# Mutating a nanobody against a DUF5329 family protein

The starting design was a nanobody modelled against a largely helical face of its target, a DUF5329 family protein from Desulfogranum marinum.

Target sequence: MHYAIAALVVCQTVLFSHVCRADEQEIQYLLTTLSTSECTFSRNGKQYQAAEAFSHLQKKYSHVKKRIHTTEDFIEKVATKSSLSGKKYEVNCTETTRPAGKWLYEILSDYRKKGQ

Starting nanobody: QVQLQESGGGLVQAGGSLRLSCAASGSNSRIPKTGWYRQAPGKQRELLASITHFGSTKYADSVKDRFTISRDNAKNTVYLQINSLKPEDTAVYYCNSLVITPRGTPETYWGQGTQVTVSS

A model of the two together, with the target as the first chain:
């Protein structure tokens, strides 16, 4: 219970940086967009449904969360490629395959435009 | 808050067509998925078709060859083209949208519905 809120405490104090909280919101937005996309995802040559890809990325993020300071860090360090093989993740929506990192940057850009 | 408004229903002869619209307003929130449902009297509401922001579509087998879902992002509107209508298609048609809030949480919204009545 306190550890779910402790992500905010780890970003310094209850009075801490708005930037840390804003990046967490962006990361959750990207993950929810991915999980609801109904696209398929390739990792190390195997395809996964959106829910499976979400679960994988969420677990990976939780393991390295202390080293993720920005949304860009999340995309580059968690969602772009396999840590072990170095192979880039891919996303397939309506028969179009793209690097997952680039796809997430486009979503982030649109999110930030609407937030202004 | 997102508000959904269905339109385009009405009375139509069997074999006819209608285009239903689901217009979203009230928020700049992203709407990653919209579905069309219908409910006939005494029956459970059933999913007919859905479309995602990324263009993925799904159809119930019962309508797969007669209904087409599409979207117009400029108008923030999702359409359901319903062709070759049968008396069995008579129902209230609803749209439902999944919205991702700025905090990244998913929420769902329903429209009020539009009546489709198909005469013999």
């Amino acid at each position: 219970m306190h550890y779910a809120i402790a992500a905010l405490v780890v970003c310094q104090t209850v009075l801490f940086s708005h930037v840390c909280r804003a990046d967490e919101q962006e990361i959750q937005y990207l993950l929810t967009t991915l999980s609801t996309s109904e696209c398929t995802f390739s990792r190390n040559g195997k395809q996964y449904q959106a829910a499976e890809a979400f679960s994988h990325l969420q677990k990976k993020y939780s393991h390295v969360k202390k080293r993720i300071h920005t949304t860009e860090d999340f995309i580059e360090k968690v969602a772009t490629k396999s840590s072990l093989s170095g192979k880039k993740y891919e996303v397939n929506c309506t028969e179009t395959t793209r690097p997952a990192g680039k796809w997430l940057y486009e979503i982030l850009s649109d999110y930030r435009k609407k937030g202004q | 808050q997102v508000q959904l408004q269905e339109s385009g229903g009405g009375l139509v002869q069997a074999g006819g067509s209608l285009r239903l619209s689901c217009a979203a307003s009230g928020s700049n929130s992203r709407i990653p998925k919209t579905g069309w449902y219908r409910q006939a009297p005494g029956k459970q509401r059933e999913l007919l078709a859905s479309i995602t922001h990324f263009g993925s579509t799904k159809y119930a087998d019962s309508v797969k060859d007669r209904f087409t879902i599409s979207r117009d992002n400029a108008k923030n509107t999702v359409y359901l083209q319903i062709n070759s209508l049968k008396p069995e298609d008579t129902a209230v048609y609803y749209c439902n949208s999944l919205v991702i809030t700025p905090r990244g949480t998913p929420e769902t919204y329903w429209g009020q519905g539009t009546q489709v009545t198909v005469s013999s």

Numbering is sequential along each chain and follows no antibody scheme; residues belong to the nanobody unless labelled as the target's. In CDR2, F54 nestled among target T33, S37, C39, C93, W103 and I107. CDR3 lay along the helix bearing target Y29, T32 and T36. Salt bridges joined R30 to target D110, and K33 and K58 to target E38.

All structures and outcomes here were computed, and none was confirmed by experiment. Each mutant was made from and compared with the incumbent, the best design so far.

## 1. Positions 54, 98 and 104

The first mutant combined F to V at position 54, L to S at position 98 and G to S at position 104. It greatly underperformed in silico and had no reliable pose. Shrinking F54 and L98 probably removed packing against target W103 and T36, respectively.

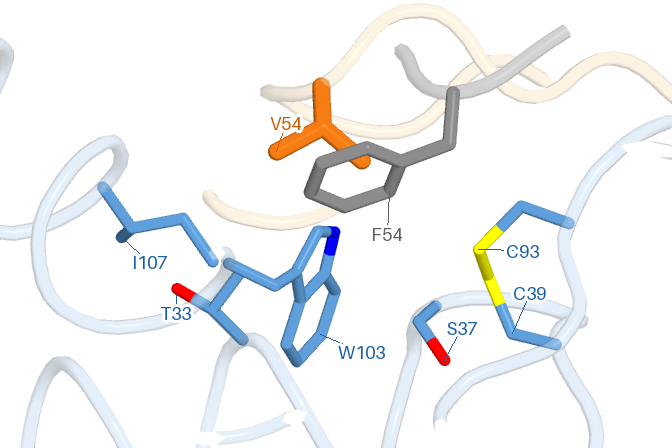
F to V at position 54 near target W103 and I107, with the old side chain gray, the new one orange and target residues blue. Only one of the repeated predictions is pictured each time, with dashes for its possible hydrogen bonds; the text counts only contacts that most of the models share.

## 2. Positions 29 and 54

With S to E at position 29 and F to L at position 54, computed binding went down sharply. No dependable pose emerged. S29 had only grazed target K114, so the likelier cause was that leucine, although hydrophobic, could not replace the broad aromatic ring.

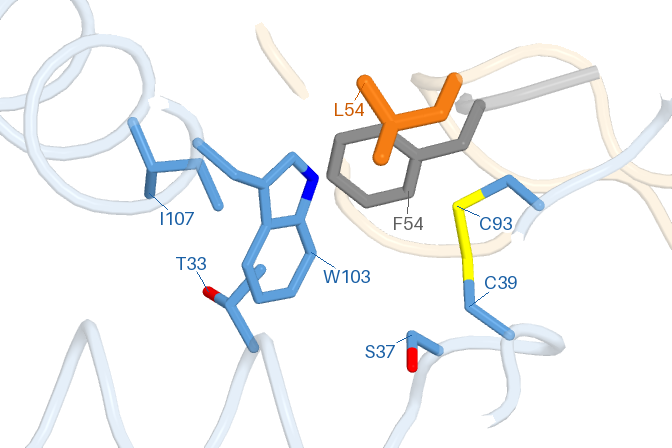
F to L at position 54 among target C39, C93 and W103.

## 3. Positions 28 and 98

Changing N to S at position 28 and L to F at position 98 was predicted to diminish binding greatly, and the pose became uncertain. N28 had brushed target K114, while L98 had rested on target T36, where a rigid ring may have been too bulky.

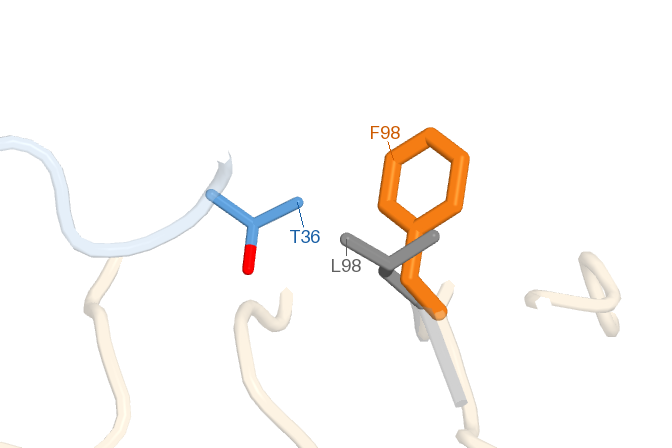
L to F at position 98 beside target T36, overlaid on the earlier pose.

## 4. Position 106

The mutation P to I at position 106 outperformed the start in silico and gave a new incumbent. Proline had packed against target T32; isoleucine reached target T36 as well, although L98 lost its contact there. The branched side chain plausibly covered the threonine methyl groups on successive helical turns better.

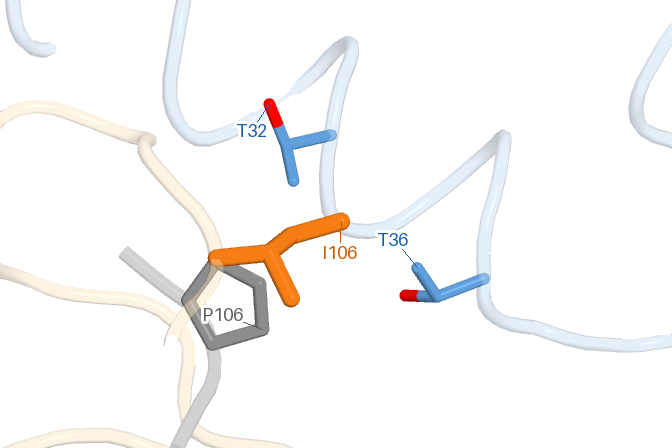
P to I at position 106 beside target T32 and T36.

## 5. Positions 54, 56 and 104

This mutant carried F to M at position 54, S to R at position 56 and G to D at position 104. Computed binding fell steeply, leaving no trustworthy pose. Losing the ring, crowding target E38 and T94 with arginine, or placing a charge near target T32 could each have contributed.

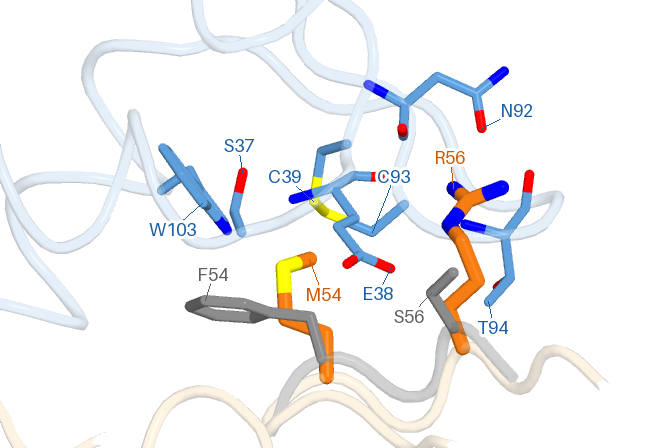
F to M at position 54 and S to R at position 56 near target E38, T94 and W103, overlaid on the earlier pose.

## 6. Positions 33 and 104

Together, K to V at position 33 and G to P at position 104 underperformed badly in silico. The nanobody could not be placed reliably, but chemistry suggested possible causes. Valine could not keep the salt bridge to target E38, and proline may have distorted the backbone that had hydrogen-bonded to target T32.

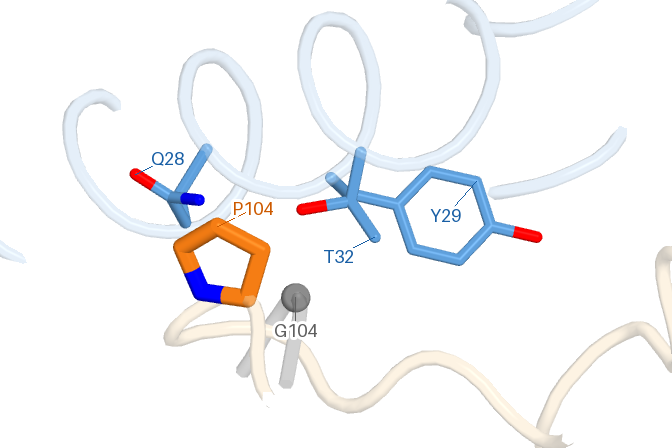
G to P at position 104 near target Q28, Y29 and T32, overlaid on the earlier pose.

## 7. Positions 32, 103 and 104

The mutations P to L at position 32, R to K at position 103 and G to V at position 104 were predicted to boost binding, and all were kept. V104 traded glycine's backbone hydrogen bond for packing against target Q25, Q28 and Y29. L32 reached target T33 as well as T36, while K103 stayed peripheral. Elsewhere, T52 and S56 gained hydrogen bonds to the target backbone at S37 and E38. Fuller coverage of the helix may have helped, but no mutation could be credited alone.

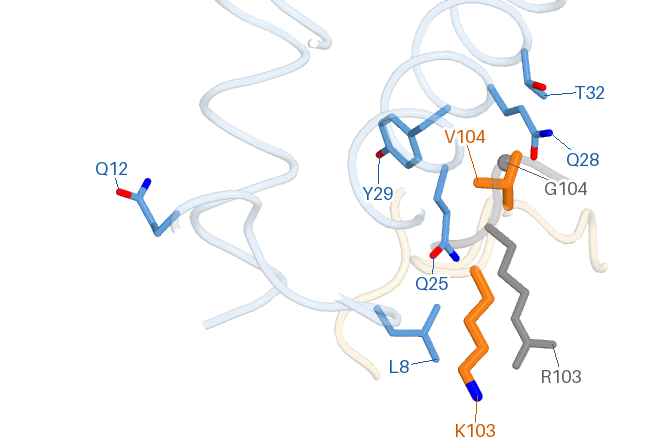
G to V at position 104 and R to K at position 103 near target Q25, Q28 and Y29.

## 8. Positions 101 and 103

After T to D at position 101 and K to R at position 103, computed binding went down. Before and after, these positions merely skimmed target Y29 and Q25, respectively, so the contacts did not explain the loss.

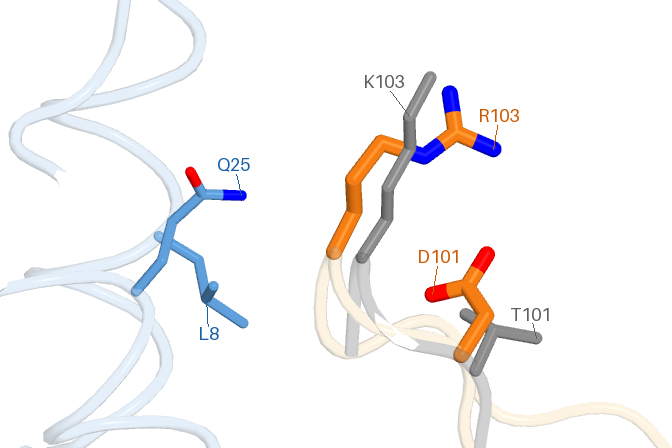
T to D at position 101 and K to R at position 103, with target L8 and Q25.

## 9. Positions 30 and 104

A mutant with R to W at position 30 and V to W at position 104 heavily underperformed in silico and lacked a credible pose. The salt bridge to target D110 was no longer possible, and tryptophan may have been too large for valine's place against target Q25, Q28 and Y29.

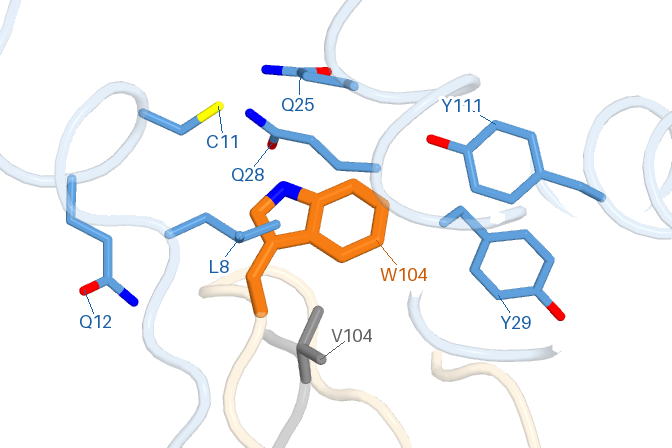
V to W at position 104 near target Q25, Q28, Y29 and Y111.

## 10. Positions 54 and 56

Pairing F to V at position 54 with S to Q at position 56 sent computed binding far down. Valine retained target S37 and W103 but lost target T33, C39, C93 and I107. Q56 still hydrogen-bonded to the target backbone, which made the underfilled pocket the likelier cause.

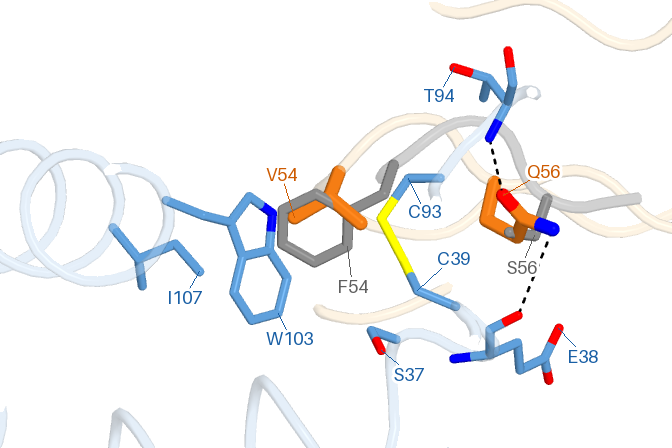
F to V at position 54 and S to Q at position 56 near target S37, E38, T94 and W103.

## 11. Positions 32 and 104

Changing L to I at position 32 and V to A at position 104 was predicted to diminish binding severely. The pose shifted: I32 met target Y29 and T32, A104 met target E24, and K33 lost its salt bridge to target E38. The previous side chains may have helped hold the nanobody in register along the helix.

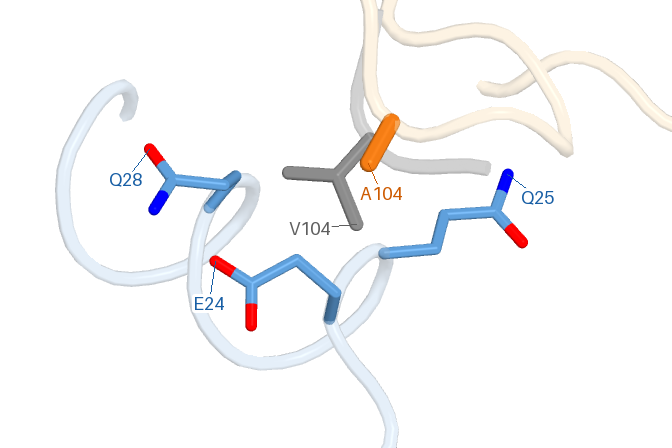
V to A at position 104 near target E24, Q25 and Q28, with the old binder overlaid on the new pose.

## 12. Positions 30 and 32

With R to F at position 30 and L to P at position 32, computed binding went up, and this mutant became the incumbent. F30 gave up arginine's hydrogen bond and salt bridge to pack against target Y29 and T33. The restored proline kept only target T36, which L98 also regained. Aromatic packing may have outweighed the lost polar bonds, which often contribute little when exposed to water.

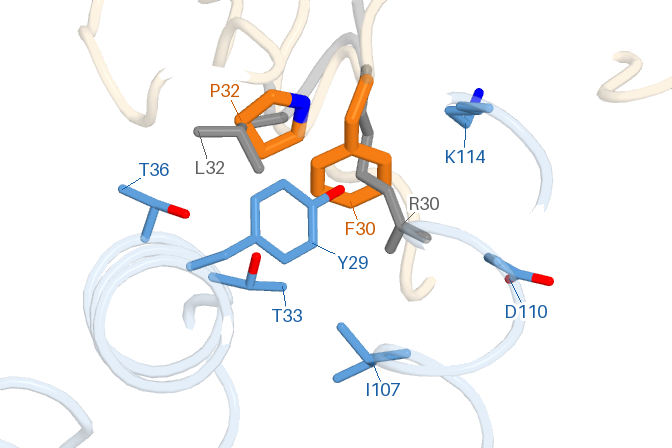
R to F at position 30 and L to P at position 32 near target Y29, T33, T36 and D110.

## 13. Positions 31 and 32

The combination of I to V at position 31 and P to F at position 32 outperformed the incumbent in silico and replaced it. Position 31 made no persistent target contact in either form. F32 lay against target T36, presumably offering more surface than proline. S56 gained a hydrogen bond to target E38, and I100 and V104 gained packing against target T33 and T32, respectively, although F30 lost target Y29.

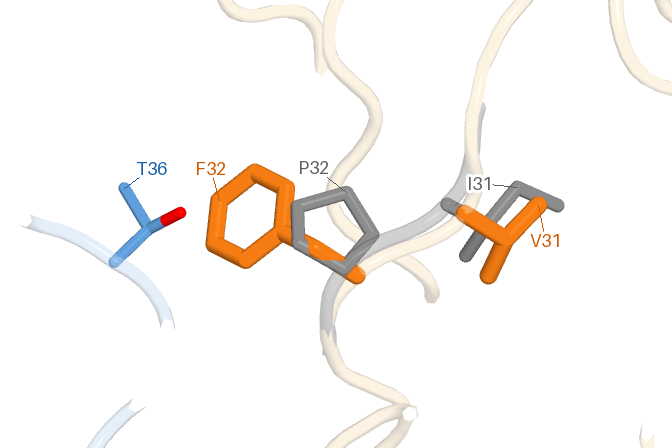
P to F at position 32 and I to V at position 31, with target T36.

## 14. Position 55

On its own, G to S at position 55 was predicted to diminish binding. The backbone hydrogen bond to target T94 survived, so the contacts offered no explanation. The turn may have favored backbone angles that glycine adopts more easily.

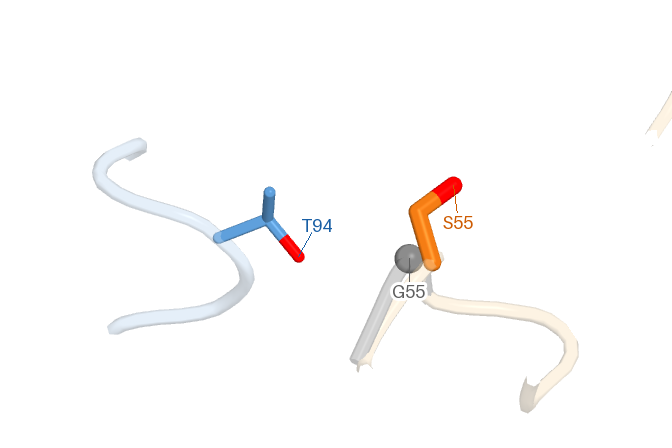
G to S at position 55 beside target T94.

## 15. Positions 54 and 55

Following F to G at position 54 and G to Y at position 55, computed binding dropped sharply, with no convincing pose. Glycine had no side chain for the pocket around target W103, and an aromatic ring one position along apparently could not substitute. The backbone bonds to target T94 may also have suffered.

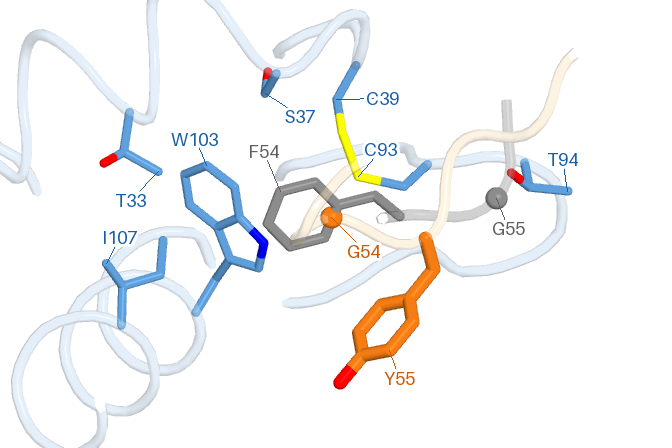
F to G at position 54 and G to Y at position 55 near target C93, T94 and W103.

## 16. Position 32

Reverting F to P at position 32 underperformed in silico. Proline still touched target T36, but F54 and G55 lost their backbone hydrogen bonds to target T94. This single mutation isolated a predicted benefit of F32 and suggested that it partly acted by seating CDR2.

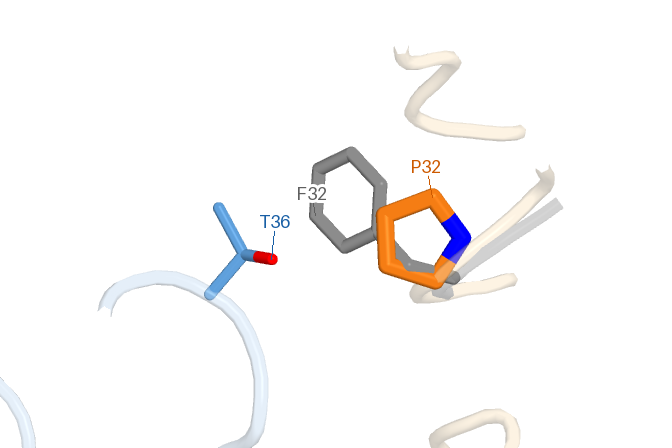
F to P at position 32 beside target T36.

## 17. Positions 52 and 102

The mutations T to D at position 52 and P to I at position 102 were predicted to diminish binding greatly. I102 added packing against target Y111, K114 and G115, yet F54 and G55 lost their bonds to target T94. Although D52 formed hydrogen bonds, its negative charge beside target E38 may have unsettled CDR2.

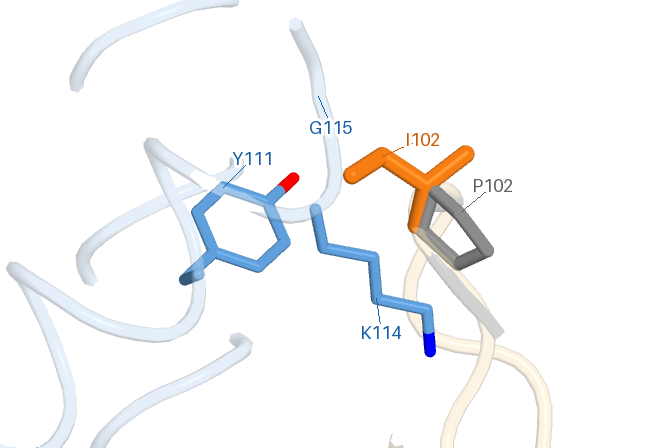
P to I at position 102 near target Y111, K114 and G115.

## 18. Positions 31 and 104

With V to I at position 31 and V to G at position 104, computed binding went down steeply. Position 31 again had no lasting target contact. Glycine recovered its backbone hydrogen bond to target T32 but surrendered valine's packing against target Q28, Y29 and T32, probably the more valuable interaction.

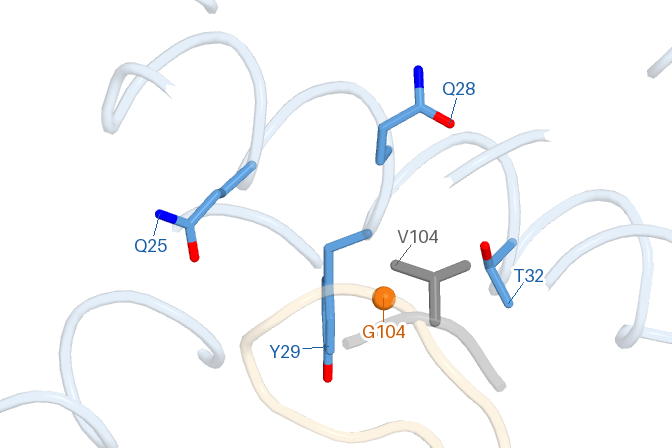
V to G at position 104 near target Q28, Y29 and T32.

## What the predictions favored

Mutant 13 was the best design overall, far outperforming the start in silico with a confidently modelled interface. It differed from the start by carrying F30, V31, F32, K103, V104 and I106.

Final nanobody: QVQLQESGGGLVQAGGSLRLSCAASGSNSFVFKTGWYRQAPGKQRELLASITHFGSTKYADSVKDRFTISRDNAKNTVYLQINSLKPEDTAVYYCNSLVITPKVTIETYWGQGTQVTVSS

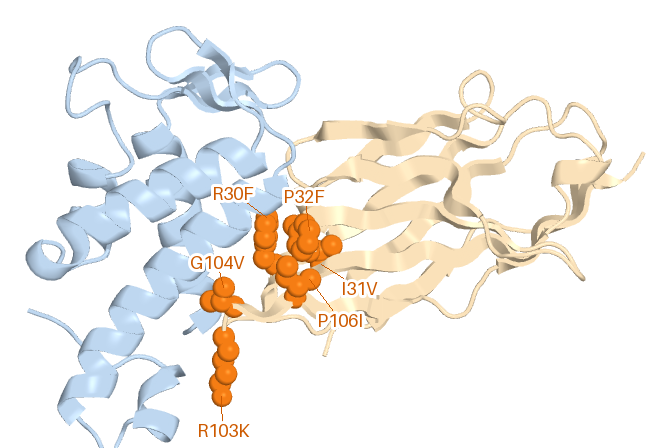
The final complex, with the target pale blue, the binder pale orange and side chains that differ from the start as orange spheres.

In CDR2, the predictions favored phenylalanine at position 54 for the pocket around target W103 and I107, and glycine at position 55 beside target T94. Every mutant lacking F54 fared far worse, although each carried other mutations. Around target E38, the favored design kept positively charged K33 and small, polar T52 and S56.

Along the target helix, the predictions favored hydrophobic side chains: phenylalanines at positions 30 and 32 against target T33 and T36, with I100 and a medium-sized V104 against target Y29 and T32. P102 supplied backbone hydrogen bonds to target Q25 and Y111. I106 helped when introduced, although it was not among the final contacts.

The predictions argued against serine at position 55 and a return to proline at position 32. On the less direct evidence of combined mutations, they also discouraged replacing F54, putting a negative charge beside target E38, and choosing a very small or very bulky side chain at position 104.